A binder to this site had to cover a largely helical surface where leucines and aromatic rings lay among histidines, arginines and aspartates, burying the greasy groups without stranding the polar ones. The target was a recombinase from Pseudoflavonifractor sp. An176, possibly a single domain of it, and the binder was a 116-residue nanobody. All structures and binding outcomes were predicted computationally, and none was measured.

Target sequence: MRAFLYCRVAHDDSFALEHQRFLLQLYATQAGYTIIGAADEYGSGLTLDRPALQKVTEAVVAGKVDVVLVHNLTRIGREWGMTKSYIDLLTRHKVKLLCIRDRLLFDENGAAPILTIKNAECPL

Starting nanobody: EVQLQASGGGLVQAGGSLRLSCAASRSISDFDSWGWYRQAPGKQRELVASIFVSGLPLYPDSVKGRFAISRDNAENTVYLQMNSLKPEDTAVYYCNTFDDDDNPFWGQGTQVTVSS

Predicted complex (target, then binder):
């Protein structure tokens, strides 16, 4: 699967951002994903209008991505309505969202837990 | 706003084992993730294990298969079991956590020395 990594922290703390990125890279490598891109930013989770998230969206719309990896849903947005709308965007483009912290995979069938690192081939 | 106390370091021969403990002053279920880092003299601090609230552990290749991170929510403690120790594992080991706002909290380090 072709993976795009997305990291966001609310504070100007490069260690926290580097930590997120490194864990996503470890997960993607162990899952056998091809990392095609990554975008990191400092920004508020109260809006989806963020430069690095725009890079993710551009890659998704261009048909380059099979899965977006984040720590958890709050990396996308802190309010469910806006987060849901972003998940719907990904789903319309046949792109999965994988939250490694919570072991959750979102796709056209909804949210499912994953049991292994590999591609969520056995949810639960 | 959490105090972390790492312990369990010491001197061990190559091939030996140690178990590090990281005791927290409050519930570890309040935090996003827990990790162990190490730093040898003249080197950058590096992650050796991480565990999320969901129980998912992640390891770099340098320790995978030899180290195991675990947590005990009832005791508010995170552990690092280190097996098949090598001289290159010699470092000061630190535990850390992050809150929901990505603020890091660090324990004091515990020295691990592996003799050949």
């Amino acid at each position: 699967m072709r993976a795009f990594l997305y990291c966001r922290v609310a504070h100007d703390d490069s260690f926290a951002l580097e930590h997120q990125r490194f864990l996503l890279q470890l997960y993607a490598t162990q899952a056998g994903y091809t990392i095609i891109g990554a975008a990191d930013e400092y920004g508020s989770g109260l809006t989806l209008d963020r430069p690095a998230l725009q890079k993710v969206t551009e890659a998704v719309v261009a048909g380059k991505v099979d899965v977006v990896l984040v720590h958890n849903l709050t990396r996308i947005g802190r309010e469910w309505g806006m987060t849901k709308s972003y998940i719907d965007l990904l789903t319309r483009h046949k792109v999965k969202l994988l939250c490694i912290r919570d072991r959750l995979l979102f796709d056209e069938n909804g949210a499912a837990p994953i049991l292994t690192i590999k591609n969520a081939e056995c949810p639960l | 706003e959490v105090q972390l106390q790492a312990s369990g370091g010491g001197l061990v021969q190559a091939g030996g084992s140690l178990r590090l403990s990281c005791a927290a002053s409050r519930s570890i279920s309040d935090f996003d993730s827990w990790g162990w880092y190490r730093q040898a003299p003249g080197k950058q601090r590096e992650l050796v294990a991480s565990i999320f609230v969901s129980g998912l552990p992640l390891y770099p290749d340098s320790v995978k298969g030899r180290f195991a991170i675990s947590r005990d929510n009832a005791e508010n403690t995170v552990y690092l079991q280190m097996n098949s120790l090598k001289p290159e594992d010699t470092a000061v080991y630190y535990c850390n956590t992050f809150d929901d706002d990505d603020n890091p909290f660090w324990g004091q380090g515990t020295q691990v020395t592996v003799s050949s």

Residues were numbered sequentially along each chain, rather than by an antibody scheme. Each step made substitutions in the best nanobody so far, the parent sequence, and was compared with it.

## Step 1

Changing serine 54 to arginine in CDR2 lowered predicted binding. Ser54 had hydrogen-bonded to the backbone of target Arg101 and rested against target Asp102 and Arg103. Arginine made only a main-chain hydrogen bond to target Arg103, suggesting that a small hydroxyl suited this spot better.

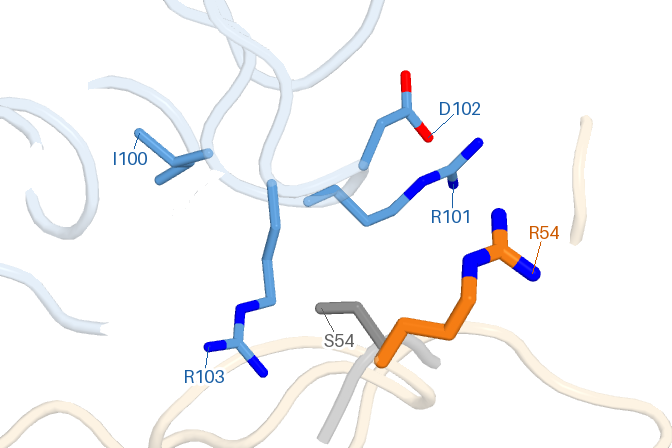
Serine 54 to arginine near target residues Ile100 to Arg103, with the old side chain gray, the new one orange and the target blue. Each close-up shows one of several predicted models, with close polar atoms joined by dashes; the text follows the consensus of the predictions, so the two can differ.

## Step 2

All told, the aspartate 101 to threonine variant bound about as well as the parent in the model. This CDR3 position exchanged a salt bridge with target Arg78 for a glancing contact with target His11. The bridge apparently contributed little, and the parent was retained.

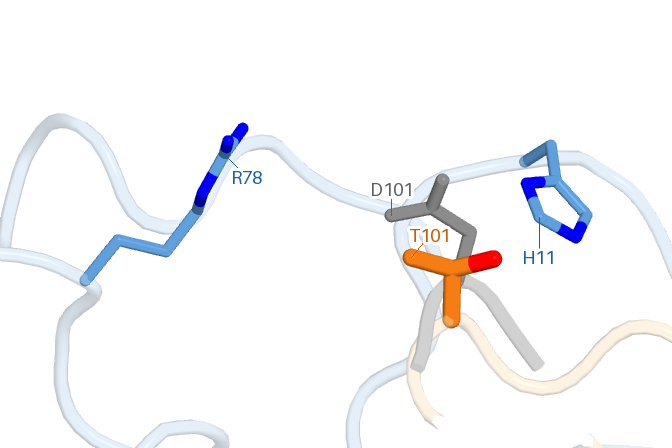
Aspartate 101 to threonine, with target His11 and Arg78.

## Step 3

Leucine 58 to phenylalanine (CDR2) with aspartate 102 to tryptophan (CDR3) probably made no real difference to computed affinity. The binder shifted, and position 58 left target Leu23 and Tyr27 for Phe22. Trp102 gave up a salt bridge with target Arg75, but hydrogen-bonded to target His71 and spread across Ala16, His19 and Gln20. Gains and losses may have cancelled, and neither substitution was kept.

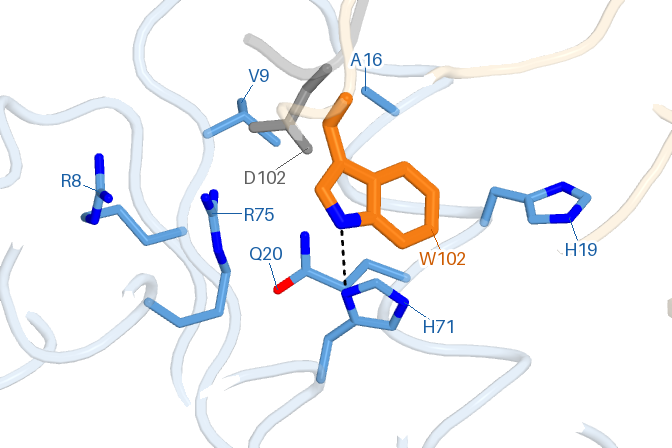
Aspartate 102 to tryptophan among target Val9, Ala16, His19, Gln20, His71 and Arg75.

## Step 4

Serine 33 to threonine (CDR1) with serine 54 to glycine was predicted to be unfavorable. Thr33 only grazed the target, as Ser33 had. Gly54, lacking a hydroxyl, lost the hydrogen bond to the backbone of target Arg101. That echoed step 1, although the two substitutions were not separated.

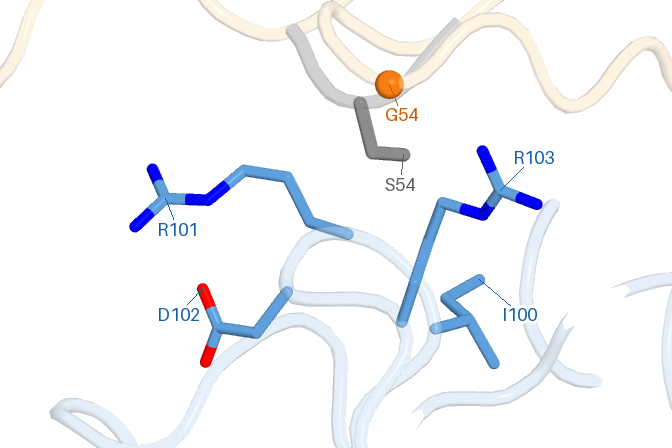
Serine 54 to glycine beside target residues Ile100 to Arg103.

## Step 5

In the proline 104 to asparagine variant, modelled recognition of the target improved. This CDR3 position still lay against target Phe15 and now also hydrogen-bonded to target Asp13. Unlike proline, asparagine can donate hydrogen bonds to a carboxylate, which plausibly explained the gain. The variant became the parent sequence.

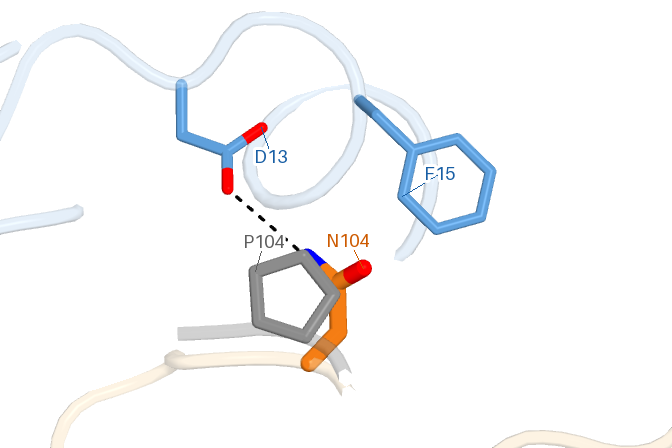
Proline 104 to asparagine, with target Asp13 and Phe15.

## Step 6

With phenylalanine 52 to isoleucine and leucine 58 to isoleucine, both in CDR2, predicted binding was weaker than the parent's. Phe52 had reached target Leu23, His71, Ile100 and Arg101, whereas Ile52 reached only Leu23. Position 58 lost target Tyr27, and the binder shifted. The branched replacements seemed to cover this hydrophobic patch less fully.

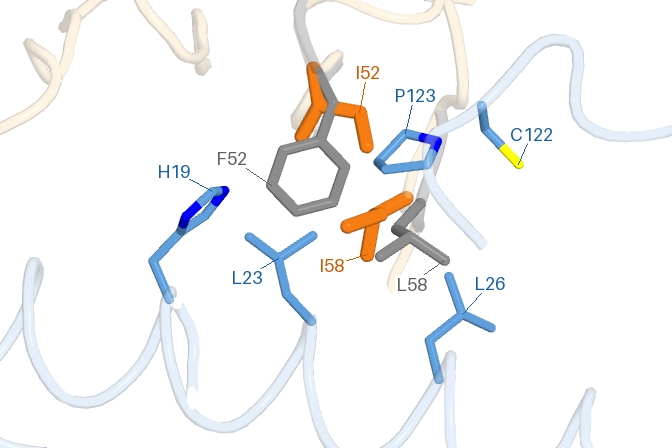
Both isoleucine substitutions near target His19, Leu23 and Leu26, with the old binder laid onto the new pose.

## Step 7

Introducing phenylalanine 98 to leucine and asparagine 104 to proline in CDR3 reduced expected binding. Leu98 touched the same target residues as the ring had, Phe15, Ala16 and His19. Pro104 lost the hydrogen bond to target Asp13. Because this undid step 5, the leucine's own effect remained unclear.

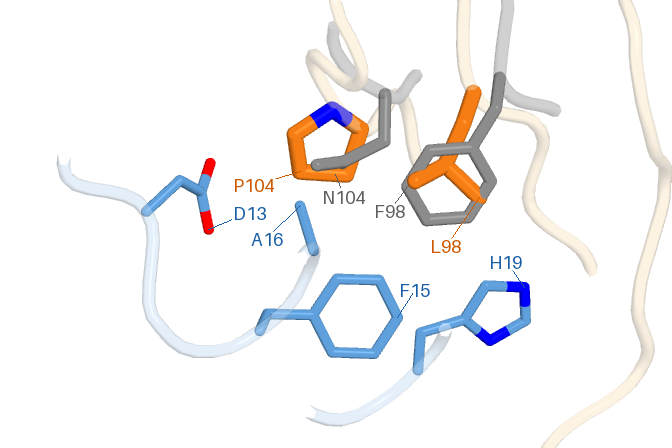
Phenylalanine 98 to leucine and asparagine 104 to proline, with target Asp13, Phe15, Ala16 and His19.

## Step 8

Overall, the variant combining valine 53 to isoleucine (CDR2) and aspartate 102 to lysine bound more weakly in the model. Position 53 lost its contact with target Arg101, and Lys102 abandoned target Val9 and Arg75 for His11. The binder shifted, and its Asn104 released target Asp13. Placing a positive charge near target Arg75 may have contributed.

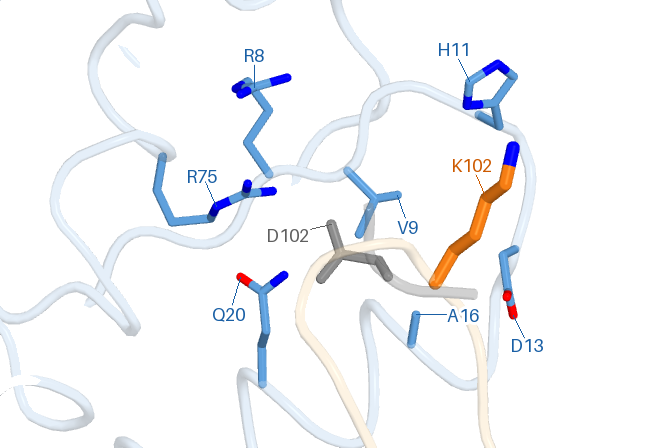
Aspartate 102 to lysine near target Arg8, Val9, His11 and Arg75.

## Step 9

Aspartate 32 to asparagine (CDR1) with phenylalanine 52 to tyrosine brought a large loss in computed affinity. The salt bridge from position 32 to target Arg101 became a hydrogen bond, while Tyr52 kept the phenylalanine's neighbors. These modest contact changes did not explain so large a loss, though the missing charge or a crowded hydroxyl could have mattered.

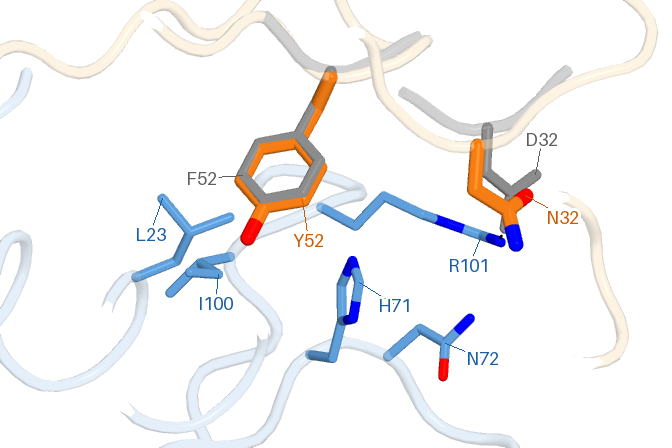
Aspartate 32 to asparagine and phenylalanine 52 to tyrosine, with target Leu23, His71, Ile100 and Arg101.

## Step 10

Phenylalanine 52 to tyrosine with phenylalanine 98 to tyrosine was predicted to be strongly unfavorable. Both original rings had lain against the target, but the variant could not be placed reliably, so its contacts were unknown. Tyr52 was shared with step 9, casting suspicion on its hydroxyl without isolating it.

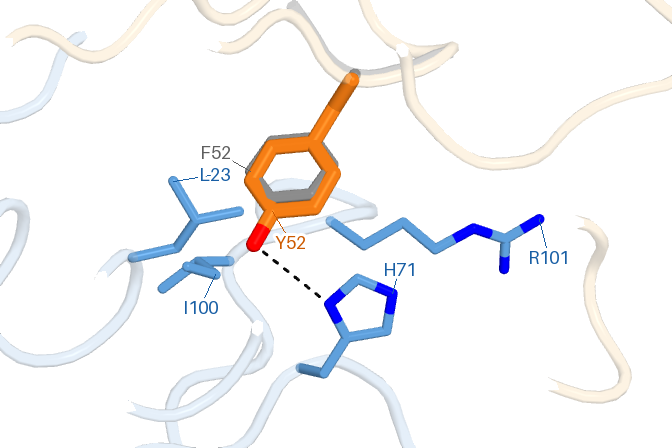
Phenylalanine 52 to tyrosine, with target Leu23, His71, Ile100 and Arg101.

## Step 11

With serine 50 to leucine (CDR2) and serine 54 to glutamate, modelled recognition was far poorer than the parent's. Leu50 touched target Leu23, as serine had. Glu54 touched only target Arg103, without a salt bridge, and binder Val53 and Leu58 also lost contacts. As with arginine and glycine at 54, the bond to the target Arg101 backbone disappeared, a likely contributor.

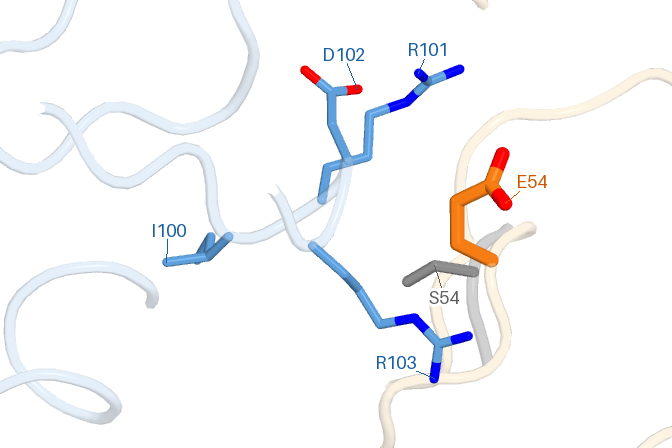
Serine 54 to glutamate beside target residues Ile100 to Arg103.

## Step 12

For phenylalanine 98 to histidine, predicted binding fell below the parent's. His98 gained a hydrogen bond to target His19 and stayed against Phe15, but lost Ala16. The new bond apparently did not compensate for a smaller, more polar ring on this hydrophobic surface.

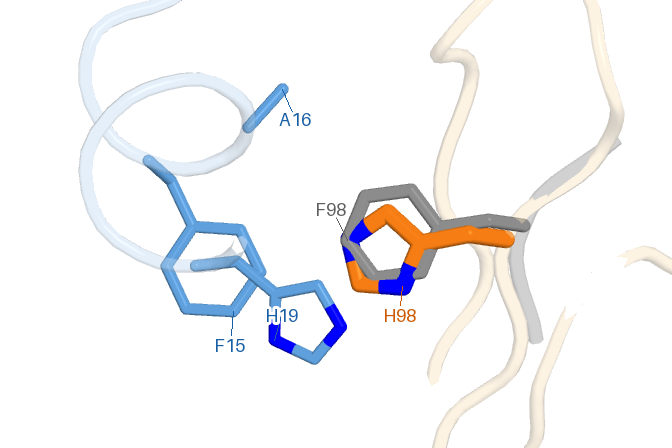
Phenylalanine 98 to histidine, with target Phe15, Ala16 and His19.

## Step 13

Introducing serine 50 to tryptophan and phenylalanine 52 to serine raised predicted binding. Trp50 covered target Leu23 and Ile100, taking over part of the former ring's surface. Ser52 hydrogen-bonded to the backbone of target Arg101, and framework Asp61 gained a bond to target Gln30. Moving the bulk seemingly preserved hydrophobic cover while making room for a polar contact. The pair entered the parent sequence together.

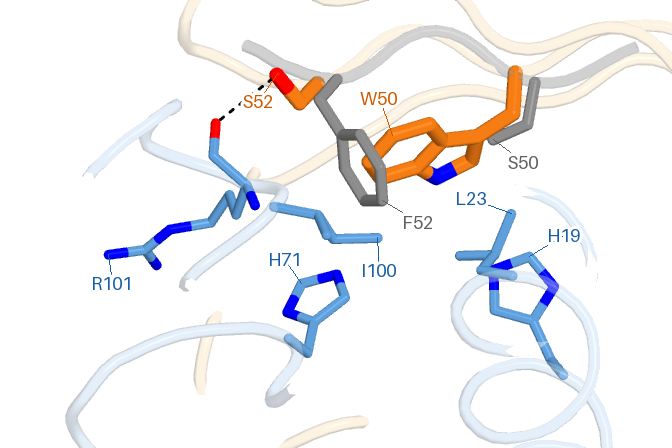
Serine 50 to tryptophan and phenylalanine 52 to serine, with target His19, Leu23, His71, Ile100 and Arg101.

## Step 14

On balance, valine 53 to asparagine with tyrosine 59 to arginine, both in CDR2, left modelled binding about unchanged. Asn53 still touched target Arg101. Position 59 bonded to target Gln30 through its own backbone, which probably made its side chain less important. Binder Asp32 and Trp50 gained contact with target His71, while Trp50 lost Ile100. The parent was retained.

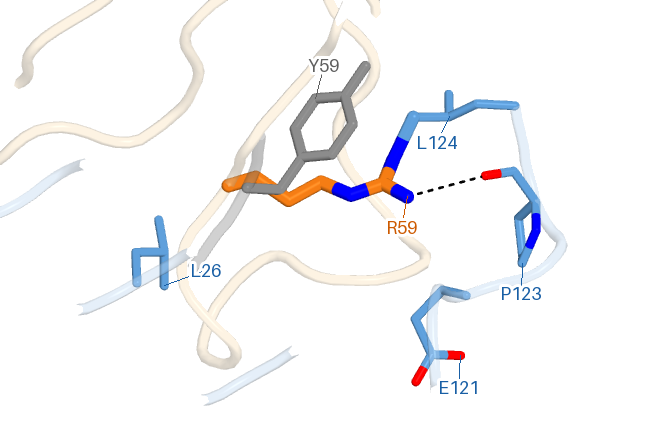
Tyrosine 59 to arginine, with target Leu26, Glu121, Pro123 and Leu124.

## Step 15

Serine 52 to lysine caused a large drop in computed affinity. Serine had bonded to the backbone of target Arg101, but the lysine variant had no dependable placement. A long cationic chain was presumably hard to accommodate beside binder Trp50 and the target arginine.

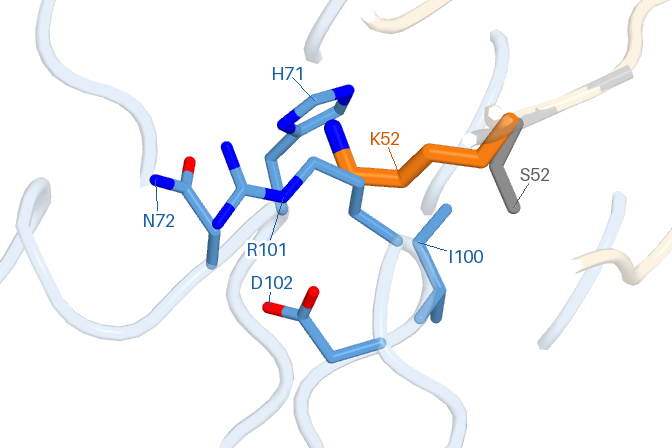
Serine 52 to lysine near target His71, Ile100 and Arg101, with the variant laid onto the earlier design's pose.

## Step 16

Tryptophan 50 to serine with asparagine 104 to proline was predicted to be unfavorable. Ser50 only brushed target Leu23 and lost Ile100, leaving no aromatic ring at either 50 or 52. Pro104 again lacked the bond to target Asp13. Both losses could have contributed.

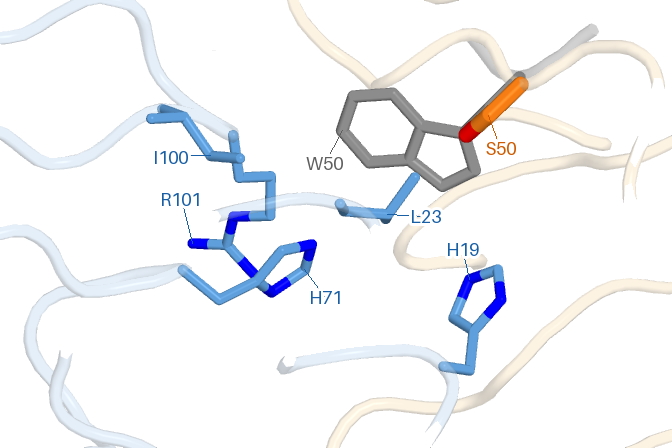
Tryptophan 50 to serine, with target His19, Leu23, His71, Ile100 and Arg101.

## Step 17

With phenylalanine 31 to leucine (CDR1) and proline 57 to alanine (CDR2), modelled recognition improved over the parent's. Neither new residue touched the target consistently, and previously only Pro57 had grazed it, at Pro123. Binder Asp32 and Trp50 gained contacts with target His71, but these had also appeared in step 14 without benefit. The contacts therefore left the gain unexplained. Both substitutions were kept.

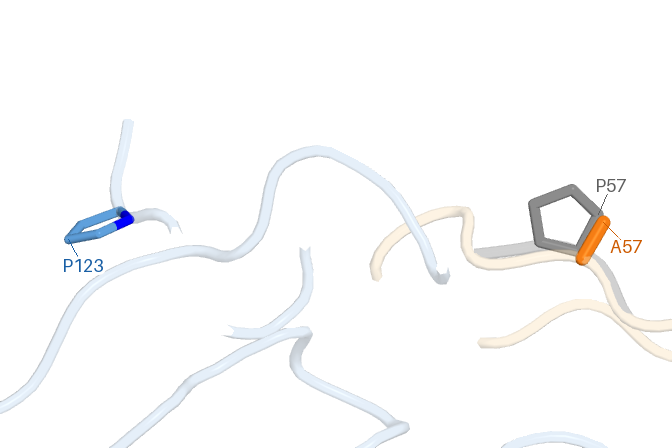
Proline 57 to alanine near target Pro123.

## The resulting design

The best design carried Leu31, Trp50, Ser52, Ala57 and Asn104. Its interface was modelled with confidence, and it was predicted to bind far better than the starting nanobody.

Final nanobody: EVQLQASGGGLVQAGGSLRLSCAASRSISDLDSWGWYRQAPGKQRELVAWISVSGLALYPDSVKGRFAISRDNAENTVYLQMNSLKPEDTAVYYCNTFDDDDNNFWGQGTQVTVSS

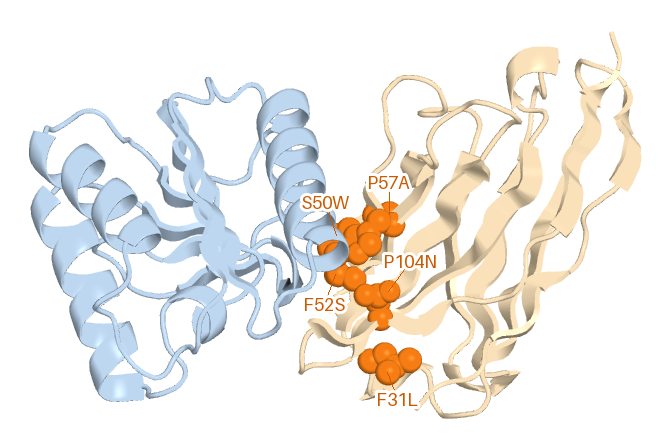
The final complex, with the target pale blue, the binder pale orange and side chains differing from the start as orange spheres.

The predictions favored hydrophobic cover of the target's helical face. That meant Phe98 over target Phe15, Ala16 and His19, and an aromatic ring over target Leu23 and Ile100, best supplied by Trp50 paired with Ser52. Binder Tyr37, Leu47, Leu56, Leu58 and Trp106 extended this cover across target Phe15, Phe22 and Tyr27.

Around it, the models favored small hydroxyls at 52 and 54 for the backbone of target Arg101, and asparagine at 104 for target Asp13. Binder Asp32 and Asp102 paired with target Arg101 and Arg75, although neither was tested alone. Positions 53, 59 and 101 appeared more tolerant. The predictions argued against lysine at 52, histidine at 98, proline at 104 and replacing Ser54, and less directly against tyrosine at 52 and lysine at 102.